# Changing a nanobody at its interface with a TIGR02450 family Trp-rich protein

The target, a TIGR02450 family Trp-rich protein: MNRLNPRKLLLSKWTAAHPQRREKHFLVTELFCDEEGTVLDIELQAVLTRRCQRLSWQTLQNDSEWRMGWR

The starting binder, a 116-residue nanobody: QVQLQESGGGLVQAGGSLRLSCAASGNIYRIDAAGWYRQAPGKEREFVAGINDEGTLYADSVKGRFTISRDNAKNTVYLQMNSLKPEDTAVYYCAATLDGSAKQYWGQGTQVTVSS

Modelled complex:
């Protein structure tokens, strides 16, 4: 499990362990919080295609699917 | 109340340069992460450049031409835009997180128009 502080995820770099559609490298480009300031979701952007998806921030905790950095 | 204010936009000929500034005001201690985004008419907003404690990063379309930097004493983030192209025409927005919070604050935007 990746040990993450969700408040530090903005602009973090990520690599998919199992790339699809030739989308290997990703960037967290937005955070989405509740009214209390708790991070719920992130916007994750594929660097090559610029395709965006909105995911729970906890998705990045899964170290079998996501690795920190651009590898 | 925290506010971000962009400045430095305008009309410039292709090949020219502009420097955008984004000043954070209000009762703030520090900027944690900041980025520049842009939106052209009829297009989705796209990431341009970002800076955090780990360094800087850029969209491929601006690498080598744009430089993001910050002056922590002034709580200000800059985007130096060189070798501007008509494709860079857009409203440029600054966004930042402050004081350990994950909440992003957004500026009003500043228009950049690059004529050929």
């Amino acid at each position: 499990m990746n040990r993450l502080n969700p408040r530090k995820l903005l602009l973090s770099k990520w690599t998919a362990a199992h790339p699809q559609r030739r989308e290997k490298h990703f960037l967290v480009t937005e955070l989405f919080c509740d009214e209390e300031g708790t991070v719920l979701d992130i916007e994750l952007q594929a660097v090559l295609t610029r395709r965006c998806q909105r995911l729970s921030w906890q998705t990045l905790q899964n170290d079998s699917e996501w690795r920190m950095g651009w590898r | 109340q925290v506010q971000l204010q962009e400045s430095g936009g305008g009309l410039v000929q292709a090949g020219g340069s502009l420097r955008l500034s984004c000043a954070a005001s209000g009762n703030i201690y520090r900027i944690d992460a900041a980025g520049w985004y842009r939106q052209a008419p009829g297009k989705e907003r796209e990431f341009v450049a970002g800076i955090n404690d780990e360094g800087t990063l850029y969209a491929d379309s601006v690498k080598g031409r744009f430089t993001i930097s910050r002056d922590n004493a002034k709580n200000t983030v800059y985007l130096q835009m060189n070798s501007l192209k008509p494709e860079d025409t857009a409203v440029y927005y600054c966004a930042a997180t402050l004081d350990g919070s994950a909440k992003q604050y957004w500026g009003q935007g500043t228009q950049v128009t690059v004529s050929s």

Numbering runs sequentially along each chain rather than by an antibody scheme, and residues not marked as the target's belong to the binder. All structures and outcomes were inferred from computational predictions, not measured.

The site combined a hydrophobic patch (target L10, L11 and L27), a strand offering backbone hydrogen bonds (target T29 to L31), a basic helical stretch (target R7 and K8) and an acidic loop (target D34 to E36).

In the starting binder's framework, F47 lay against target L11, L27 and T29, Y37 hydrogen-bonded to the backbone of target T29, and R45 and E46 formed salt bridges with target E30 and R50, respectively. The binding loops contributed N52 and L57 from CDR2, and A102 and Q104 from CDR3. Each design was made from the best one so far, called the parent.

## 1. T97I and Q104K

With T97I and Q104K applied to CDR3, binding was predicted to drop sharply. T97 had only grazed target L10, while Q104 had packed against it and hydrogen-bonded to the backbone of target L31. The variant could not be placed reliably. Lysine lacks glutamine's ability to accept a hydrogen bond, which may have mattered, but the two changes were not separated. The starting binder remained the parent.

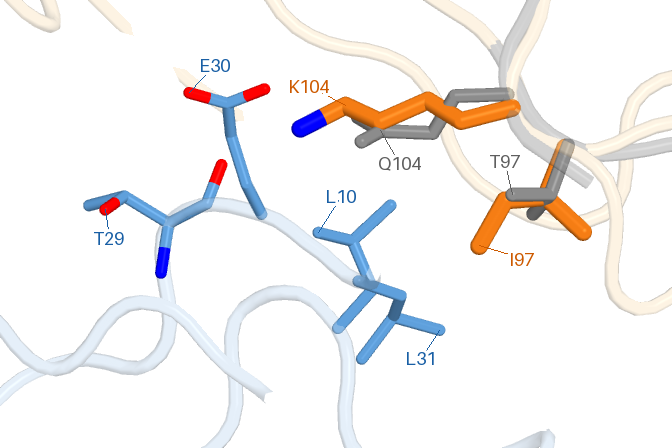
Q104K and T97I laid onto the parent's pose near target L10, T29, E30 and L31, with old side chains gray, new ones orange and target residues blue. In every panel, a dashed line is a polar contact in that particular model; only those that persist from model to model count as bonds in the text.

## 2. S101G and K103R

As for S101G and K103R, predicted binding improved. S101 had made no lasting contact, and G101 just brushed target R7. Where K103 had skimmed target C33, R103 packed against it and hydrogen-bonded to the backbone of target D34. Arginine's broad, donor-rich tip plausibly suited the start of this acidic loop, although glycine's flexibility may also have helped CDR3 settle. Both changes were carried forward.

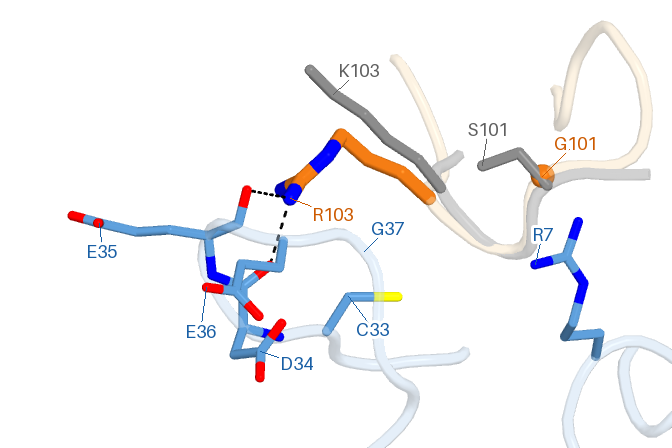
K103R and S101G with target R7 and C33 to G37.

## 3. G50S and T97A

The binder bearing G50S and T97A was predicted to stick far less well than the parent. G50 in CDR2 had lightly touched target L11, as T97 had target L10, and no dependable pose emerged for the variant. Serine may have crowded a space left open by glycine, or alanine may have given CDR3 less support. Neither was kept.

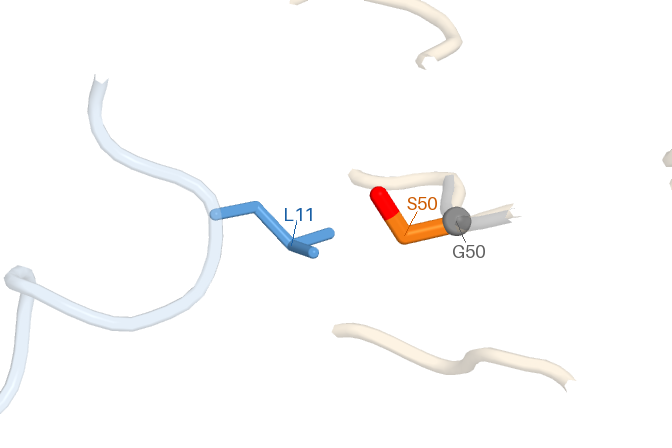
G50S laid onto the parent's pose beside target L11.

## 4. A102S and Q104Y

Benchmarked against the parent, the variant with A102S and Q104Y ranked far lower for predicted binding. A102 had rested on target R7, and Q104 had engaged target L10 and the backbone of target L31. The new contacts were uncertain. A rigid tyrosine ring might not reproduce glutamine's hydrogen-bond geometry, though the more polar serine could share the blame. The parent was retained.

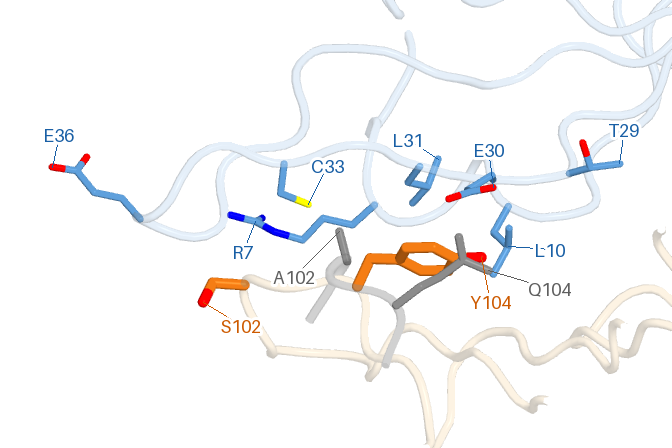
Q104Y and A102S among target residues including R7, L10 and L31.

## 5. A33W and N52Y

When A33W and N52Y were applied, computed binding fell steeply. A33 in CDR1 had sat at the edge of target L10 and L11, and N52 had packed on target L11. Aromatic rings often pair well with leucines, but this variant had no convincing placement, perhaps because there was too little room for one or both rings. The pair was dropped.

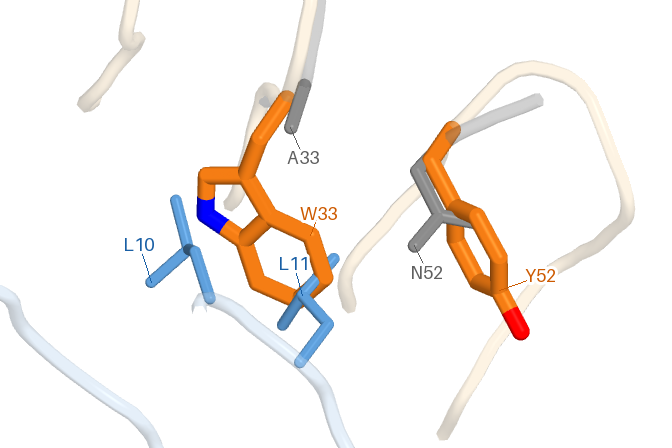
N52Y and A33W superimposed on the parent's pose by target L10 and L11.

## 6. G100R and G101Y

In the case of G100R and G101Y, predicted binding suffered. Both CDR3 positions only brushed target R7, before and after. Elsewhere, D32 gained a salt bridge with target K8 and A33 packed on target L10, but R30 came close to the like-charged target K8, and R103 lost its hydrogen bond to the backbone of target D34. These indirect costs may have outweighed the gains, and the parent stayed.

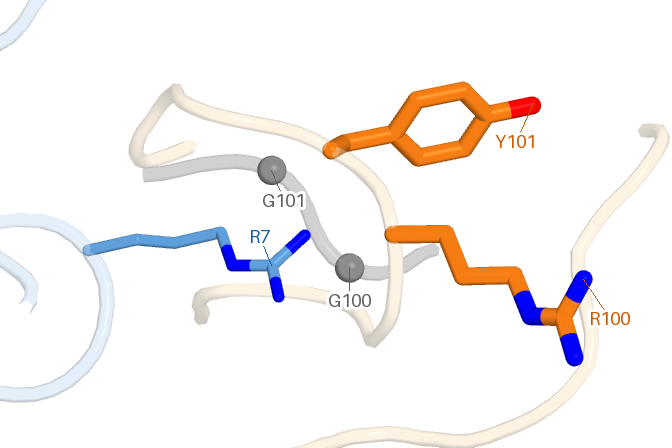
G100R and G101Y beside target R7.

## 7. I51F and A102L

The binder bearing I51F and A102L was expected to stick about as well as the parent. Position 51 grazed target L11 with either side chain. L102 kept alanine's contact with target R7 and also reached target P6 and V39, while N52 gained a hydrogen bond to the backbone of target L10. There was apparently room for leucine, but the contacts did not explain the lack of benefit. Neither change was carried forward.

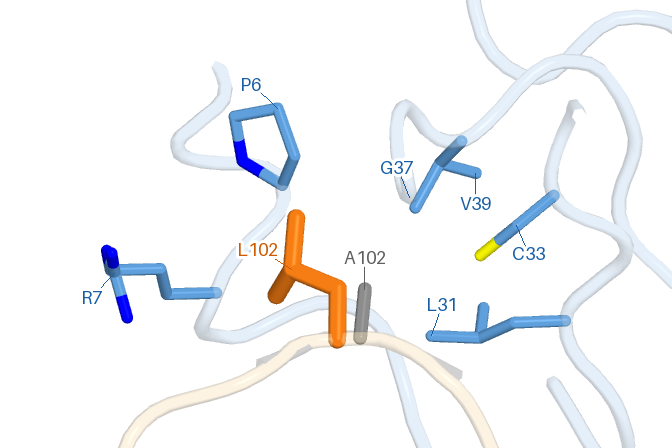
A102L among target residues including P6, R7 and V39.

## 8. L57W and A102Q

Set against the parent, the variant with L57W and A102Q ranked much lower for modelled binding. L57 had lain against target L11 and A102 against target R7, but their replacements could not be located with confidence. Since position 102 had accommodated leucine, glutamine's polarity or tryptophan's bulk seemed likelier causes than added length at 102. Both changes were discarded.

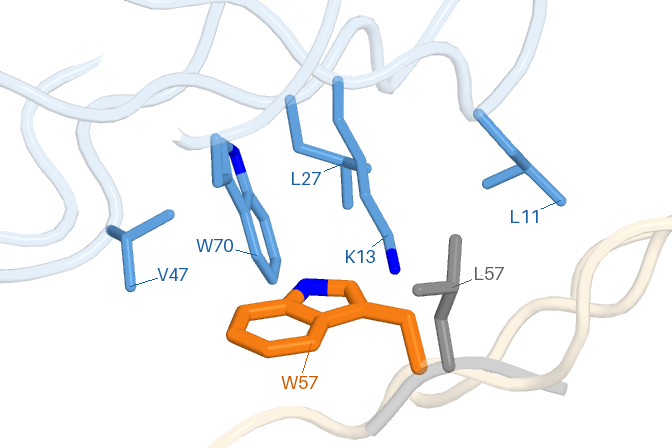
L57W with target L11, K13, L27, V47 and W70.

## 9. G50K and R103Y

With G50K and R103Y applied, predicted binding went far down. G50 had sat just within reach of target L11, and R103 had held target C33 and the backbone of target D34. No trustworthy pose resulted. Lysine may have forced a long, charged chain against the hydrophobic patch, and tyrosine may have forfeited arginine's hydrogen bond. The parent was unchanged.

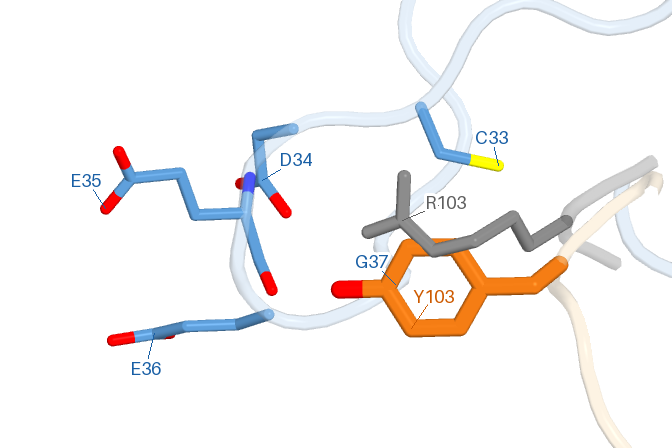
R103Y laid onto the parent's pose along target C33 to G37.

## 10. D32R and D99Y

As for D32R and D99Y, modelled binding improved. Neither aspartate had contacted the target consistently, nor did Y99 in CDR3. R32 in CDR1, however, packed on target R7 and K8 and hydrogen-bonded to the backbone of target R7, while A33 settled onto target L10.

Charge alone would argue against arginine here, but its long side chain can lie along other basic residues and reach a backbone carbonyl. That offered a plausible explanation, without excluding an indirect contribution from Y99. Both changes entered the parent.

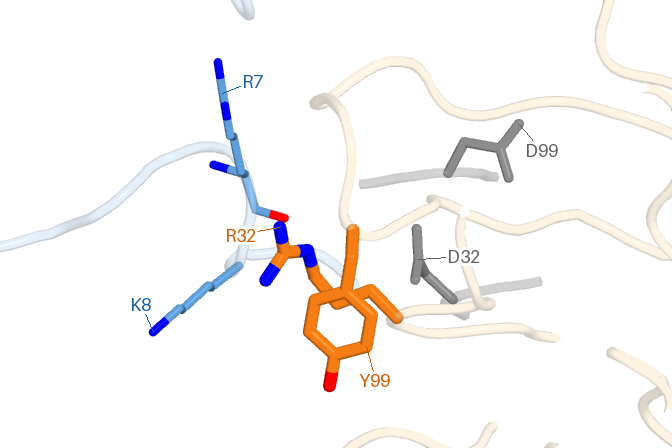
D32R and D99Y with target R7 and K8.

## 11. R32W and A33W

The binder bearing R32W and A33W was predicted to hold the target far more weakly than the parent. R32 had engaged target R7 and K8, and A33 had fitted against target L10. The variant's placement was unresolved. Both designs containing A33W had now fared badly, hinting at limited space, although losing R32 could also account for this result. Neither tryptophan was kept.

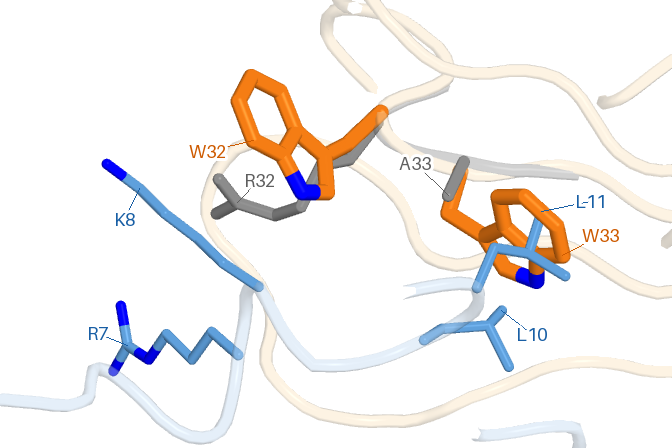
R32W and A33W overlaid on the parent's pose near target R7, K8, L10 and L11.

## 12. R32G and G101P

Compared with the parent, the variant with R32G and G101P ranked far lower for computed binding. Glycine removed the side chain that had reached target R7 and K8. Proline replaced a residue that merely grazed target R7, but its restricted backbone may have distorted CDR3. There was no reliable pose to support either explanation, and the parent stood.

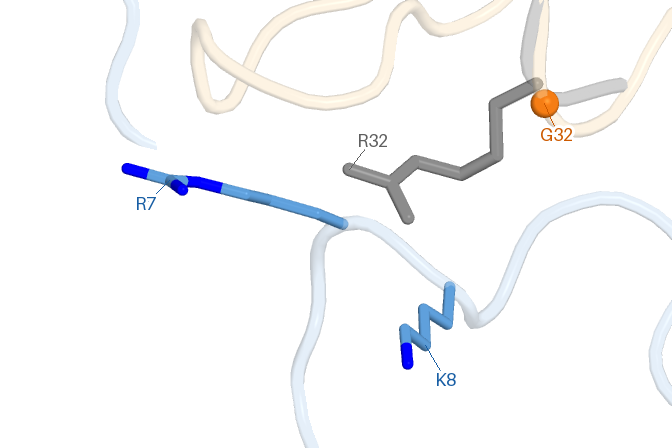
R32G beside target R7 and K8.

## 13. I51L and N52K

Once I51L and N52K were applied, expected binding dropped greatly. In this parent, I51 had only skimmed target L11, and N52 had lightly touched target L10, L11 and S12. The variant found no well-defined position. Because position 51 had tolerated phenylalanine, a lysine charge beside the target's leucines was the more likely problem. Both changes were left behind.

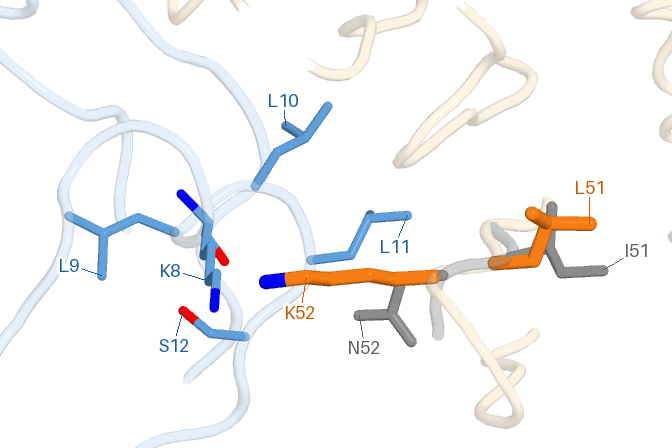
N52K and I51L laid onto the parent's pose along target K8 to S12.

## 14. L57P and G100Y

For L57P and G100Y, predicted binding suffered badly. L57 had been packing on target L27, with G100 at the fringe of target R7, and the new contacts could not be established. Proline, which lacks a backbone hydrogen-bond donor, may have disturbed CDR2, while tyrosine may have cost CDR3 a conformation that glycine allowed. The parent was retained.

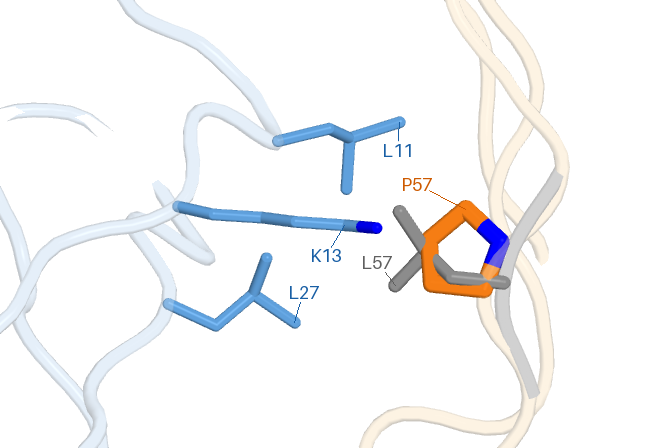
L57P superimposed on the parent's pose near target L11, K13 and L27.

## 15. L57V and L98F

The binder bearing L57V and L98F was predicted to stick far better than the parent. V57 packed on target L27 as leucine had, and position 98 in CDR3 made no persistent target contact before or after, so the contacts did not explain the gain. The shorter, branched valine may have fitted more neatly, or phenylalanine may have braced CDR3 internally. Both changes were carried forward.

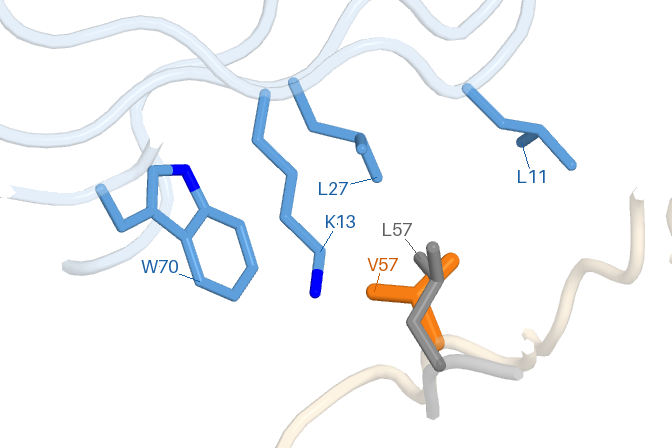
L57V with target L11, K13, L27 and W70.

## 16. R32N and G101S

Benchmarked against the parent, the variant with R32N and G101S ranked far lower for predicted binding. R32 had packed on target R7 and K8 and hydrogen-bonded to the backbone of target R7, despite that residue's nearby positive charge. The shorter N32 scarcely reached either. S101 brushed target R7 as glycine had, and R103 lost its packing on target C33. The lost contacts probably outweighed any relief from repulsion, and neither change was kept.

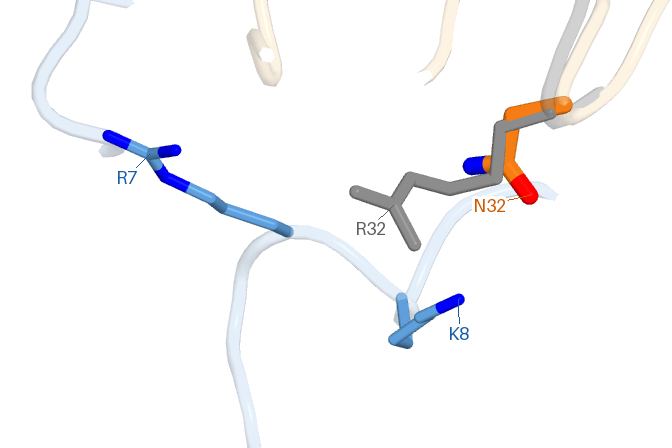
R32N beside target R7 and K8.

## What this target wants from a binder

The best design overall was design 15, which carried D32R, L57V, L98F, D99Y, S101G and K103R. Its interface was modelled with confidence, and its predicted binding was far better than the starting binder's.

Its sequence: QVQLQESGGGLVQAGGSLRLSCAASGNIYRIRAAGWYRQAPGKEREFVAGINDEGTVYADSVKGRFTISRDNAKNTVYLQMNSLKPEDTAVYYCAATFYGGARQYWGQGTQVTVSS

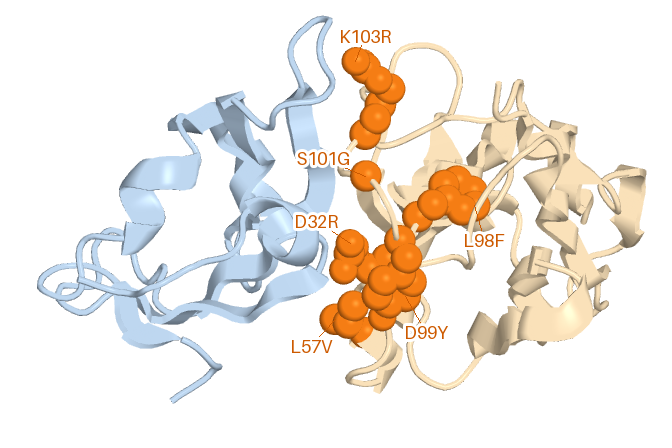
The whole final complex, with the target pale blue, the binder pale orange and side chains that differ from the start as orange spheres.

The predictions favored long hydrogen-bond donors that could also pack against the target. R32 lay along target R7 and K8 and bonded to the backbone of the former, while R103 rested on target C33 and bonded to the backbone of target D34 and E35. Q104 similarly combined packing on target L10 with a bond to the backbone of target L31.

Around the target's leucines, the favored design surrounded F47 with compact, uncharged side chains: A33 on target L10, N52 on target L11 and V57 on target L27. Alanine sufficed at 102, against target R7. The framework supplied Y37's hydrogen bond, the R45 and E46 salt bridges, and W106's packing on target E30, though neither these residues nor F47 were varied.

The predictions disfavored designs that added bulk at 33, 50 or 52, put tryptophan or proline at 57 or polar residues at 102, or replaced R32, T97, G100, G101, R103 or Q104. Every change came with a partner, so these preferences remain inferences, and residues with no stable target contact, such as F98 and Y99, may have mattered too.